The starting design is an antibody Fv modelled against the beta sheet of small ribosomal subunit protein bS6 from Chloroflexota. Every structure and outcome here is a computed prediction, and nothing has been measured.

Target: MVAQRVRDYEMVIILSPEATEDELTGILDRVDGWITERGGEIKERDIWGLKRFAYPIKKFMEGNYSLTTFKIDVGMAQDLDRYLKSSEDILRALVVKL

Starting design: VH: EVQLVESGGGLVQPGGSLRLSCAASGFDFGFSLMTWVRQAPGKGLEWVSYINMFGSRSYYADSVKGRFTISRDNSKNTLYLQMNSLRAEDTAVYYCARNLYIVGEEPQFVWGQGTLVTVSS VL: DIQMTQSPSSLSASVGDRVTITCQASQDIDATLNWYQQKPGKAPKLLIYDADDLHTGVPSRFSGSGSGTDFTFTISSLQPEDIATYYCQQQYAETRTFGQGTKVEIK

Co-folded model of the target and the binder:
């Protein structure tokens, strides 16, 4: 493995309120897999559950919130952001460098 | 306009308690890492604590561990610092700050104007 | 905690002078270092992040460099409005730390 600049991140993922528990887990596991396949490391996943929005997102007034802490190469963090934003089964996502 | 306004500072005796508040406006408070930094009179900056977006993780400087508790109420756009067992060396101006690095965006650093805490007999 | 040591503690320079401040970390922090400016009676302002990235709206006379343990902050041509105290801050560890500060004055 070429030497990399690995950093700590948090990501918030907001999913459909209509998704089942299995669907929510499946989507989050897919995202975790994307990270680990690229040499990242998942540290912890916090499920916050259904929360109301101040205004609609894709016509929903609420969504399922989760927070994941992880490590990944700085260069891959940009690709992750792009991947999350192109995913139609994710209402909103935000990647924050710690 | 992005604003952070601290309140709750004042004069307190050693061993006493104070609760600081920081009212946030002009940005999405729920998607922000929030920080407390303090500055004793005539001295440099000292990082005190930060809390993540959900409030599920918080971190403290060794000098305040066990005595201070950072918390947030995202429904009120407010950050808190509960300070217990205060000592003279806790005398400082306390700043609330938003220190946020969103991937793909410019860092967003905003500071309040501070609130003075004086711990004195 | 990671210790951050700034040099010098204070300096005086003339308008137009090149000013250099150094910051040394007690361990390798990659490039996860910020530089702040604090004017008397004001809250700090971010100037440089990730060691060498200039924050939006900050004049180009300010710059930073370094990686690992040794970092440098430079004002290429000191202006009267640059009178302030400058702080480095590491963001590598969860427990952030500041340097002790460098006071810059005009002769």
């Amino acid at each position: 493995m070429v030497a990399q600049r690995v950093r700590d991140y948090e990501m918030v993922i907001i999913l459909s309120p209509e998704a089942t528990e299995d669907e929510l887990t499946g989507i989050l596991d897919r995202v975790d897999g994307w990270i680990t396949e690229r040499g990242g490391e998942i540290k912890e996943r916090d499920i916050w559950g259904l929360k109301r929005f101040a205004y609609p997102i894709k016509k929903f007034m609420e969504g399922n919130y989760s927070l994941t802490t992880f490590k990944i190469d700085v260069g891959m963090a940009q690709d992750l952001d792009r991947y999350l934003k192109s995913s139609e089964d994710i209402l909103r996502a935000l990647v924050v460098k710690l | 306009e992005v604003q952070l306004v601290e309140s709750g500072g004042g004069l307190v005796q050693p061993g006493g308690s104070l609760r600081l508040s920081c009212a946030a406006s002009g940005f999405d408070f729920g998607f922000s890492l929030m920080t407390w930094v303090r500055q004793a009179p005539g001295k440099g900056l000292e990082w005190v604590s930060y809390i993540n977006m959900f409030g599920s993780r918080s971190y403290y400087a060794d000098s305040v561990k066990g005595r201070f508790t950072i918390s947030r109420d995202n429904s009120k756009n407010t950050l808190y610092l509960q300070m217990n067992s205060l000592r003279a060396e806790d005398t400082a101006v306390y700043y609330c700050a938003r220190n946020l690095y969103i991937v793909g965006e410019e860092p967003q650093f905003v500071w309040g104007q501070g609130t003075l805490v004086t711990v004195s007999s | 905690d990671i210790q951050m040591t700034q040099s010098p503690s204070s300096l005086s320079a003339s308008v137009g002078d090149r000013v250099t401040i150094t910051c040394q970390a007690s361990q390798d922090i990659d490039a996860t270092l910020n530089w702040y400016q604090q004017k008397p009676g004001k809250a700090p302002k971010l100037l440089i992040y990730d060691a060498d990235d200039l924050h939006t709206g900050v004049p180009s006379r300010f710059s930073g460099s370094g990686s690992g343990t040794d970092f440098t902050f430079t004002i290429s041509s000191l202006q009267p409005e640059d009178i302030a105290t400058y702080y480095c801050q590491q963001q590598y560890a969860e427990t952030r730390t500041f340097g002790q500060g460098t006071k810059v004055e005009i002769k």

Binder residues and mutations are marked HC (heavy chain) or LC (light chain), and unmarked residues belong to the target. Numbering is sequential along each chain.

HC F31, HC M53 and HC F54 cover a hydrophobic patch that includes V12, W48, Y65 and L67, while HC N52 hydrogen-bonds to E10. In CDR-H3, the backbones of HC Y101 and HC V103 pair with those of K97 and V95. LC D30 and LC D50 form salt bridges with R7 and K97. Each step mutates the incumbent, the best design so far.

Step 1 combines HC R57L/N99D with LC E94N. HC R57 forms a salt bridge with E44, HC N99 has no steady contact, and LC E94 grazes K43. Basically, these mutations push predicted binding nowhere, and the starting design stays. The leucine only brushes E10, E44 and T69, which suggests that the salt bridge is dispensable.

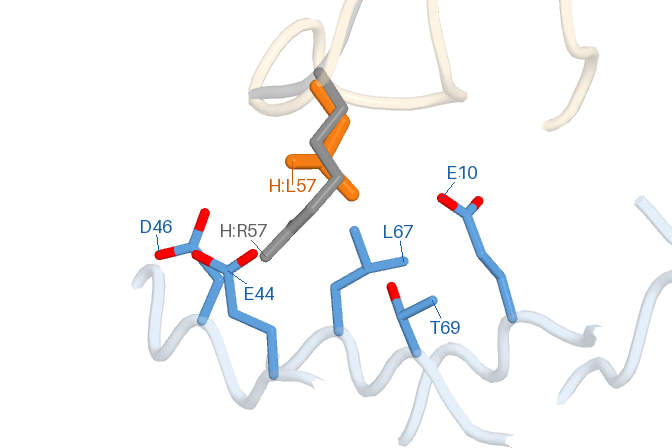
HC R57L near E10, E44 and T69, with the old side chain gray, the new one orange and target residues blue. In every panel, a dashed line is a polar contact in that particular model; the text follows the consensus of the predictions, so the two can differ.

Step 2 tries HC D28E/S56G with LC T32F. HC D28 pairs with R92, HC S56 hydrogen-bonds to D46, and LC T32 rests against R7. The computed verdict is essentially unchanged binding, so nothing is kept. The glutamate still reaches R92 and the phenylalanine lies against R7, but the bond to D46 disappears and LC D30 loses R7.

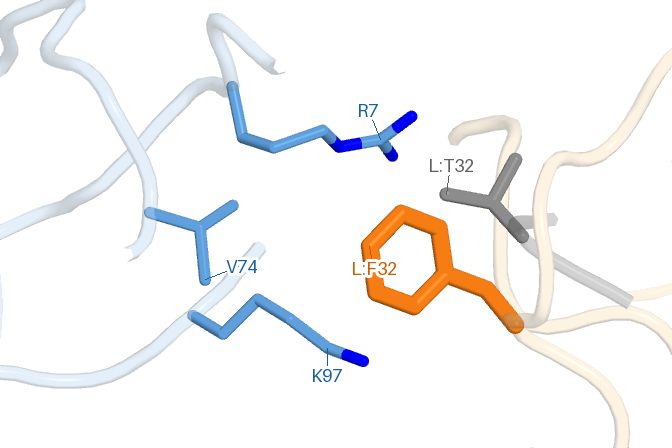
LC T32F beside R7, V74 and K97.

Step 3 joins HC R57L to LC A31I/T32D. HC R57 pairs with E44, LC A31 skims R5 and R7, and LC T32 leans on R7. Assuming the binder acquires these mutations, the complex is predicted to be more stable, and this becomes the incumbent. LC D32 bridges both R7 and K97, taking over the latter from LC D50, and LC Y92 gains contact with R7. An acid between two basic side chains is a plausible cause, although it is not tested alone.

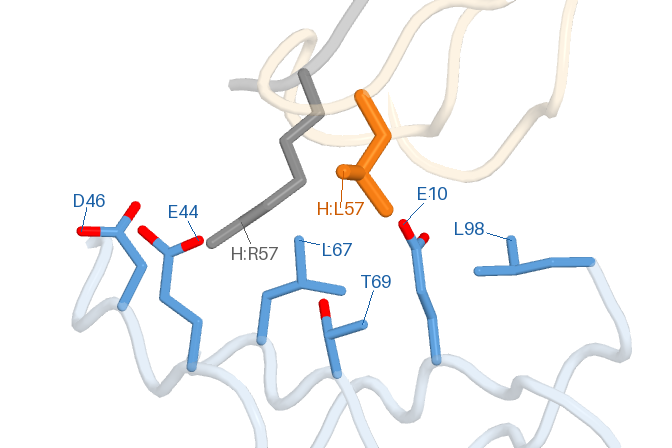
HC R57L with E44, T69 and L98.

Step 4 introduces HC L33V/M53K/F54K. HC L33 touches L98, HC M53 covers E10, V12 and V96, and HC F54 meets D46, W48 and L67. Carrying these mutations, the binder forms a modelled interaction far weaker than the incumbent's, and they are dropped. HC K53 pairs with E10 and HC K54 with E44 and D46, but their hydrophobic contacts vanish. Salt bridges at the rim probably cannot repay uncovering the nonpolar patch.

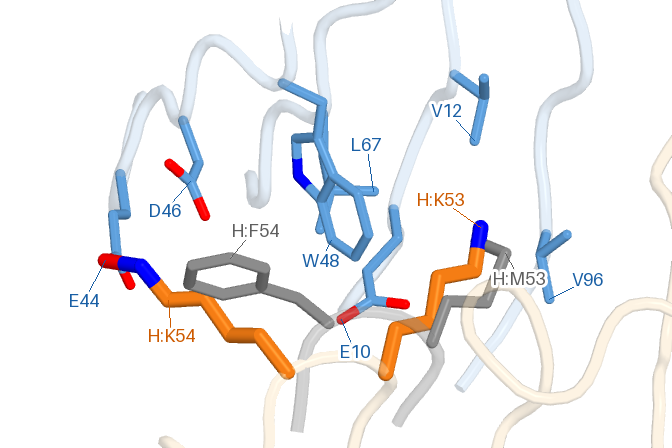
HC M53K/F54K among E10, V12, E44, D46 and W48.

Step 5 makes HC D28E/L33G/I102V and LC E94N. In the incumbent, HC D28 has no steady partner, HC L33 touches L98, HC I102 touches L94, and LC E94 sits near the like-charged D8. From what the model says, the set likely enhances binding, and all four mutations carry forward. The longer HC E28 reaches R92, HC V102 retains L94, and LC N94 removes a likely repulsion. HC Y50 now lies against L98 and LC R96 hydrogen-bonds to that residue's backbone, perhaps because the glycine makes room. No single mutation can be credited.

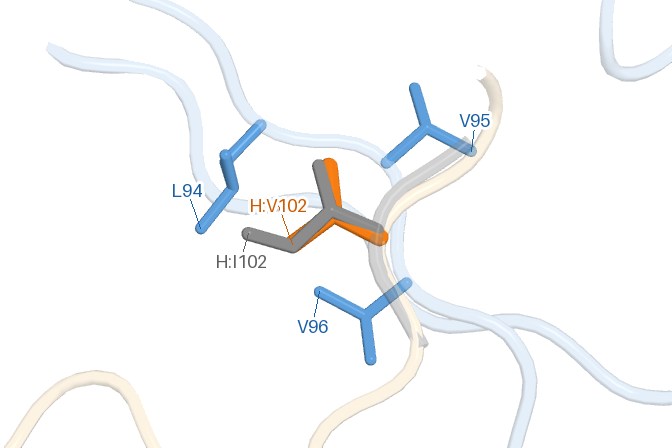
HC I102V next to L94, V95 and V96.

For step 6, consider HC F54W/S56T with LC Q91S/N94T. HC F54 sits on W48, S66 and L67, while the other three only graze the target. Relative to the incumbent, predicted affinity is neither clearly raised nor lowered, so the incumbent stays. The tryptophan adds Y65, LC S91 makes a backbone hydrogen bond with K97, and LC T94 meets L98. Added contacts need not add predicted strength.

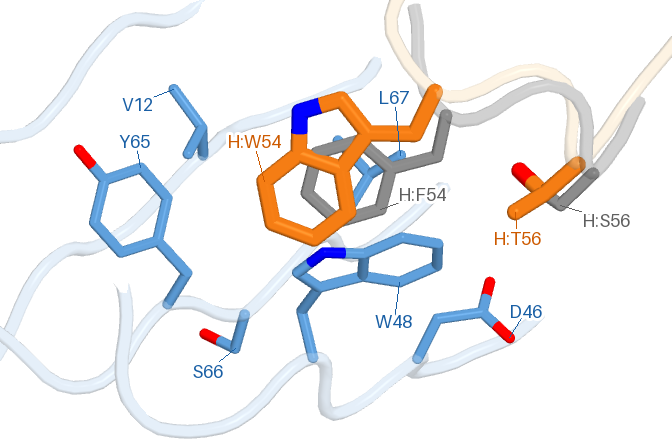
HC F54W/S56T by D46, W48, Y65 and L67.

Step 7 applies HC E28D/M53Y/L100I. HC E28 pairs with R92, HC M53 spans E10, V12, L67 and V96, and HC L100 also touches V96. Basically, the trio pushes predicted binding downward and is discarded. The shorter acid misses R92, the tyrosine trades V96 for W48, and the isoleucine loses steady contact. Uncovering V96 at two positions may explain the decline.

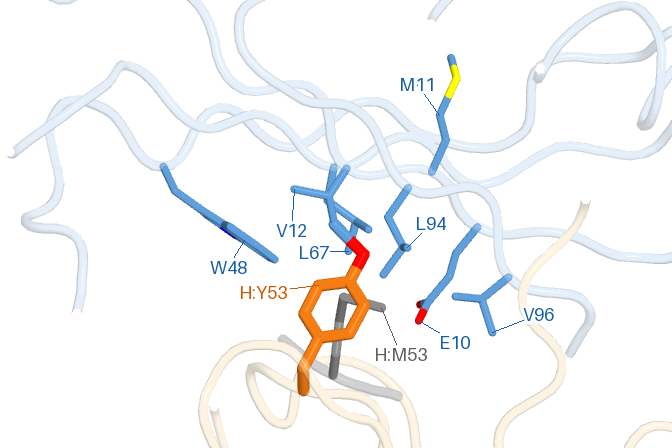
HC M53Y amid E10, V12, W48, L67 and V96.

Step 8 pairs HC F31N/N52D with LC Y92K. HC F31 covers V12, I14 and Y65, HC N52 hydrogen-bonds to E10, and LC Y92 lies along R7. The predicted verdict is greatly reduced binding, and the incumbent holds. HC N31 leaves the hydrophobic patch, HC D52 puts an acid beside E10, and LC K92 puts a base beside R7. Lost packing and both repulsions could contribute.

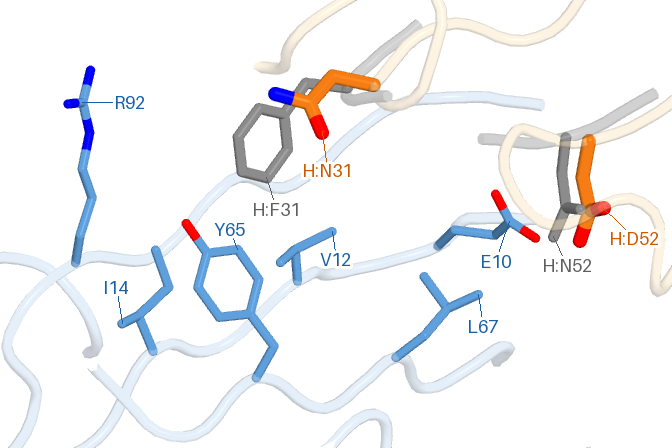
HC F31N/N52D with E10, V12, I14 and Y65.

Step 9 tests HC Y50A/Y101W/V102I/V103F. The first three original residues touch L98, K97 and L94 respectively, while HC V103 nestles among Y9, A77, Q78 and V95. If the binder acquires this set, the complex is expected to be far less stable, so it is rejected. The backbone pairing survives, but HC A50 loses L98 and HC F103 loses Y9. The binder also shifts, breaking salt bridges to R92, R7 and K97. The phenylalanine may be too bulky for the valine's niche, though its effect is not isolated.

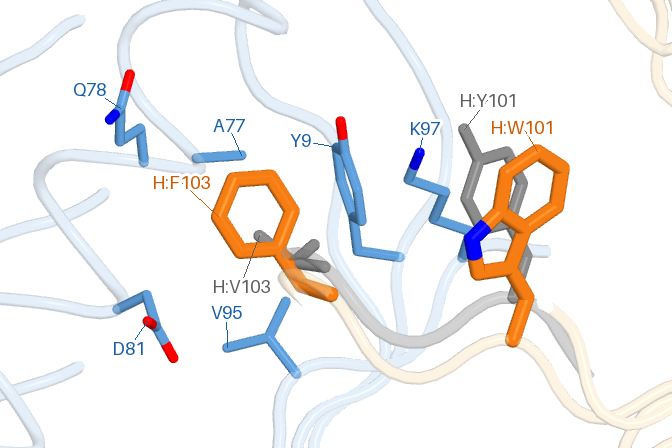
HC Y101W/V103F near Y9, A77, Q78, V95 and K97.

Step 10 brings HC F31L/Y101K/F109Y. HC F31 covers V12, I14 and Y65, HC Y101 packs and backbone-pairs with K97, and HC F109 has no steady contact. With these mutations, the modelled interaction roughly matches that of the incumbent, which stays. The leucine finds V12 and L94, and the lysine keeps the backbone bond while losing the packing. That bond may matter more than the tyrosine ring.

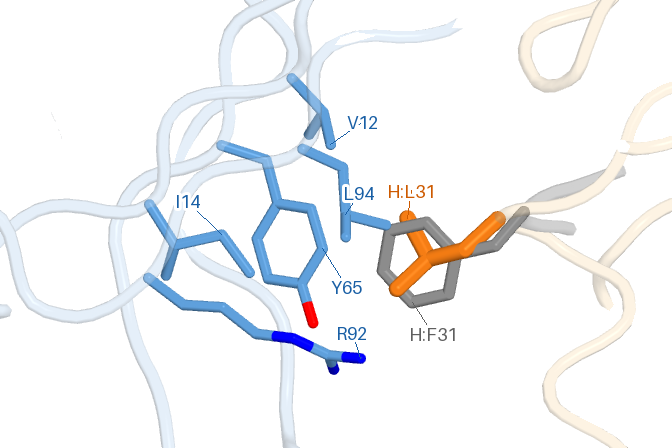
HC F31L beside V12, I14, Y65 and L94.

Step 11 combines HC N52H/M53R with LC D30Y. HC N52 bonds to E10, HC M53 spans E10, V12, L67 and V96, and LC D30 bridges R5 and R7. According to the model, the combination likely diminishes binding sharply, and it is not kept. HC R53 pairs with E10 but abandons the nonpolar residues, HC H52 loses the hydrogen bond, and LC Y30 packs without salt bridges. As in step 4, a charge pair seems a poor substitute for the methionine's packing.

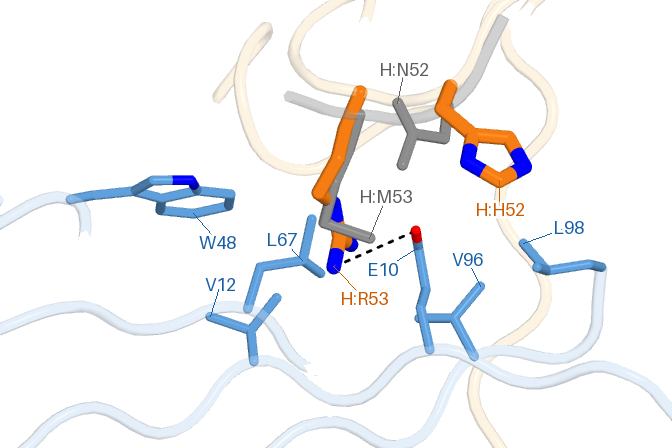
HC N52H/M53R around E10, V12, L67, V96 and L98.

For step 12, consider HC E28D/F54W with LC A93S/N94Y. HC E28 pairs with R92, HC F54 sits on W48, S66 and L67, LC A93 has no steady partner, and LC N94 brushes D8. Computed affinity is about level with the incumbent's, so nothing carries forward. The R92 bridge goes, while the tryptophan adds Y65 and the tyrosine touches D8 and L98. These effects may cancel, or all be small.

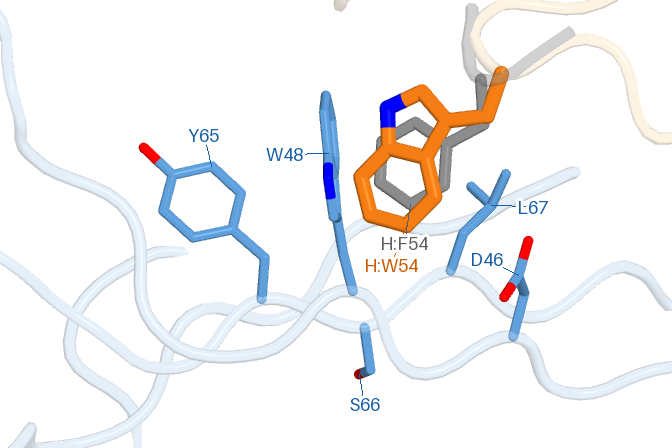
HC F54W against W48, Y65, S66 and L67.

Step 13 makes HC F31L/L57I/Y101F and LC R96A. HC F31 covers V12, I14 and Y65, HC L57 skims T69 and L98, HC Y101 lies on K97, and LC R96 bonds to the L98 backbone. In short, the set pushes predicted binding down and is dropped. The leucine misses I14, HC F101 keeps only the backbone bond, and the alanine cannot reach L98. Step 10 tolerates similar losses, so the contacts do not fully explain this result.

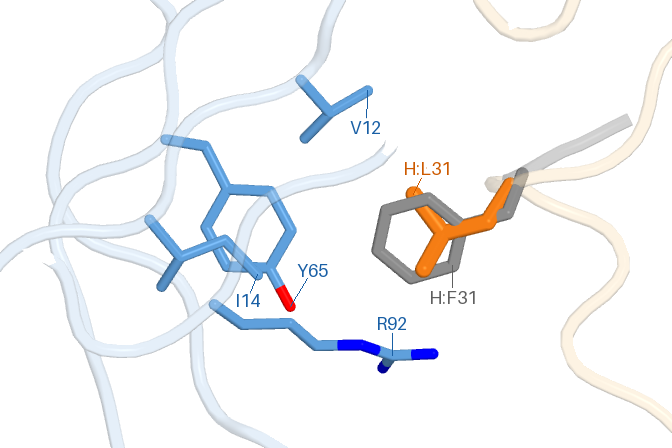
HC F31L with V12, I14, Y65 and R92.

Step 14 tries HC F31V/M53W with LC Y92D. HC F31 and HC M53 share the patch around V12, and LC Y92 rests on R7. The model's verdict is much weaker binding, leaving the incumbent in place. The valine merely grazes L94, the tryptophan retains only V12, and the aspartate forms no steady pair with R7. One side chain is probably too small for the patch and the other too bulky.

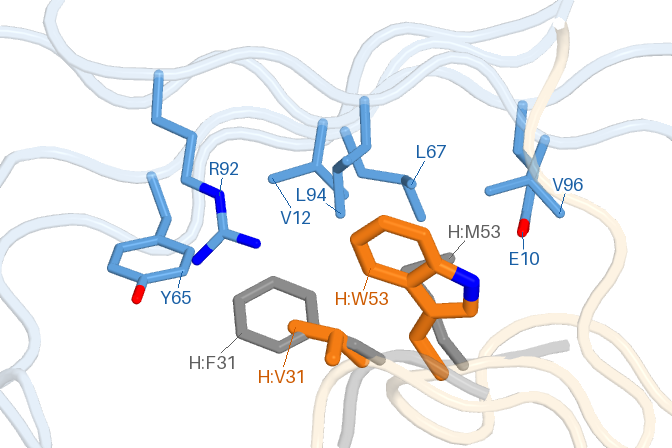
HC F31V/M53W among V12, Y65, L67, L94 and V96.

Step 15 introduces HC E28D/F54M/Y101F. HC E28 pairs with R92, HC F54 touches W48, S66 and L67, and HC Y101 lies on K97. Should the binder acquire these mutations, the predicted complex is less stable, so the incumbent remains. The R92 bridge and the packing against K97 go, and the methionine trades S66 for D46. Since steps 12 and 10 respectively tolerate those first two losses, the missing ring beside W48 is a reasonable suspect.

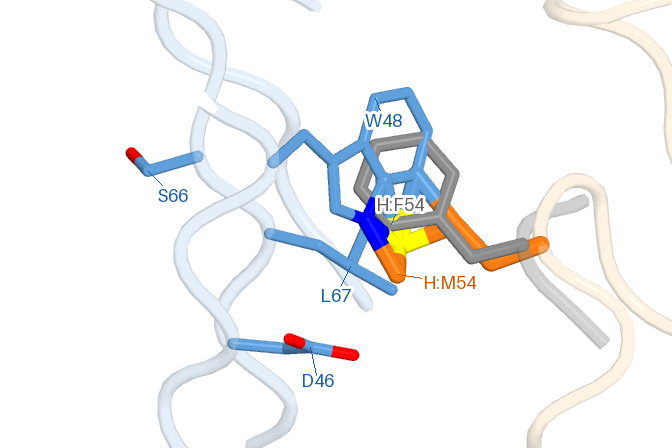
HC F54M by D46, W48, S66 and L67.

Step 16 joins HC N52K/L100M/V103L to LC D32A. HC N52 bonds to E10, HC L100 touches V96, HC V103 fills the niche by Y9, and LC D32 bridges R7 and K97. So mutated, the binder forms a predicted interaction far weaker than the incumbent's, and the set is rejected. HC K52 pairs with E10, HC M100 keeps V96, and HC L103 trades Q78 for D81. LC A32 loses both bridges, though LC D50 recovers K97. Contacts from HC Y50, HC M53 and HC F54 also slip, so lost charge pairing and disturbed packing may share the blame.

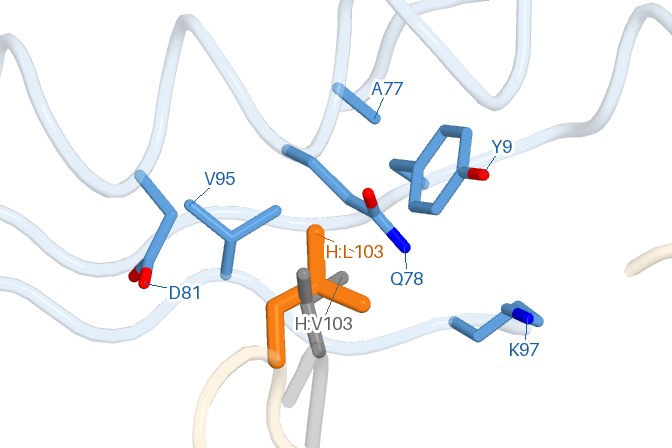
HC V103L with Y9, A77, Q78, D81 and V95.

The best design overall is the one from step 5, carrying HC D28E/L33G/R57L/I102V and LC A31I/T32D/E94N. It is predicted to bind far better than the start, with a confidently modelled interface.

Final design: VH: EVQLVESGGGLVQPGGSLRLSCAASGFEFGFSGMTWVRQAPGKGLEWVSYINMFGSLSYYADSVKGRFTISRDNSKNTLYLQMNSLRAEDTAVYYCARNLYVVGEEPQFVWGQGTLVTVSS VL: DIQMTQSPSSLSASVGDRVTITCQASQDIDIDLNWYQQKPGKAPKLLIYDADDLHTGVPSRFSGSGSGTDFTFTISSLQPEDIATYYCQQQYANTRTFGQGTKVEIK

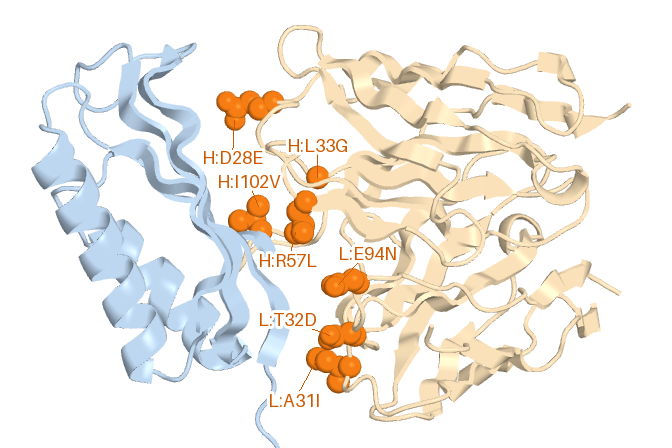
The final complex, with the target pale blue, the binder pale orange and side chains that differ from the start as orange spheres.

The predictions favor a hydrophobic center with matched charges around it, though every lesson comes from grouped mutations. The patch around V12 and W48 suits phenylalanine at HC 31 (leucine gives mixed results), flexible methionine at HC 53, and phenylalanine or tryptophan at HC 54. Neutral HC N52 serves E10. CDR-H3 pairs its backbone with V95 and K97, placing HC L100 on V96, HC V102 on L94 and compact HC V103 beside Y9.

At the edges, the model favors acids at LC 30 and LC 32 for R5, R7 and K97, and glutamate at HC 28 to reach R92. It also keeps LC Y92 against R7, with HC Y50 and LC R96 holding L98. It disfavors designs that put charged or undersized side chains on the hydrophobic patch, enlarge HC 53 or HC 103, or set like charges beside E10, R7 or D8.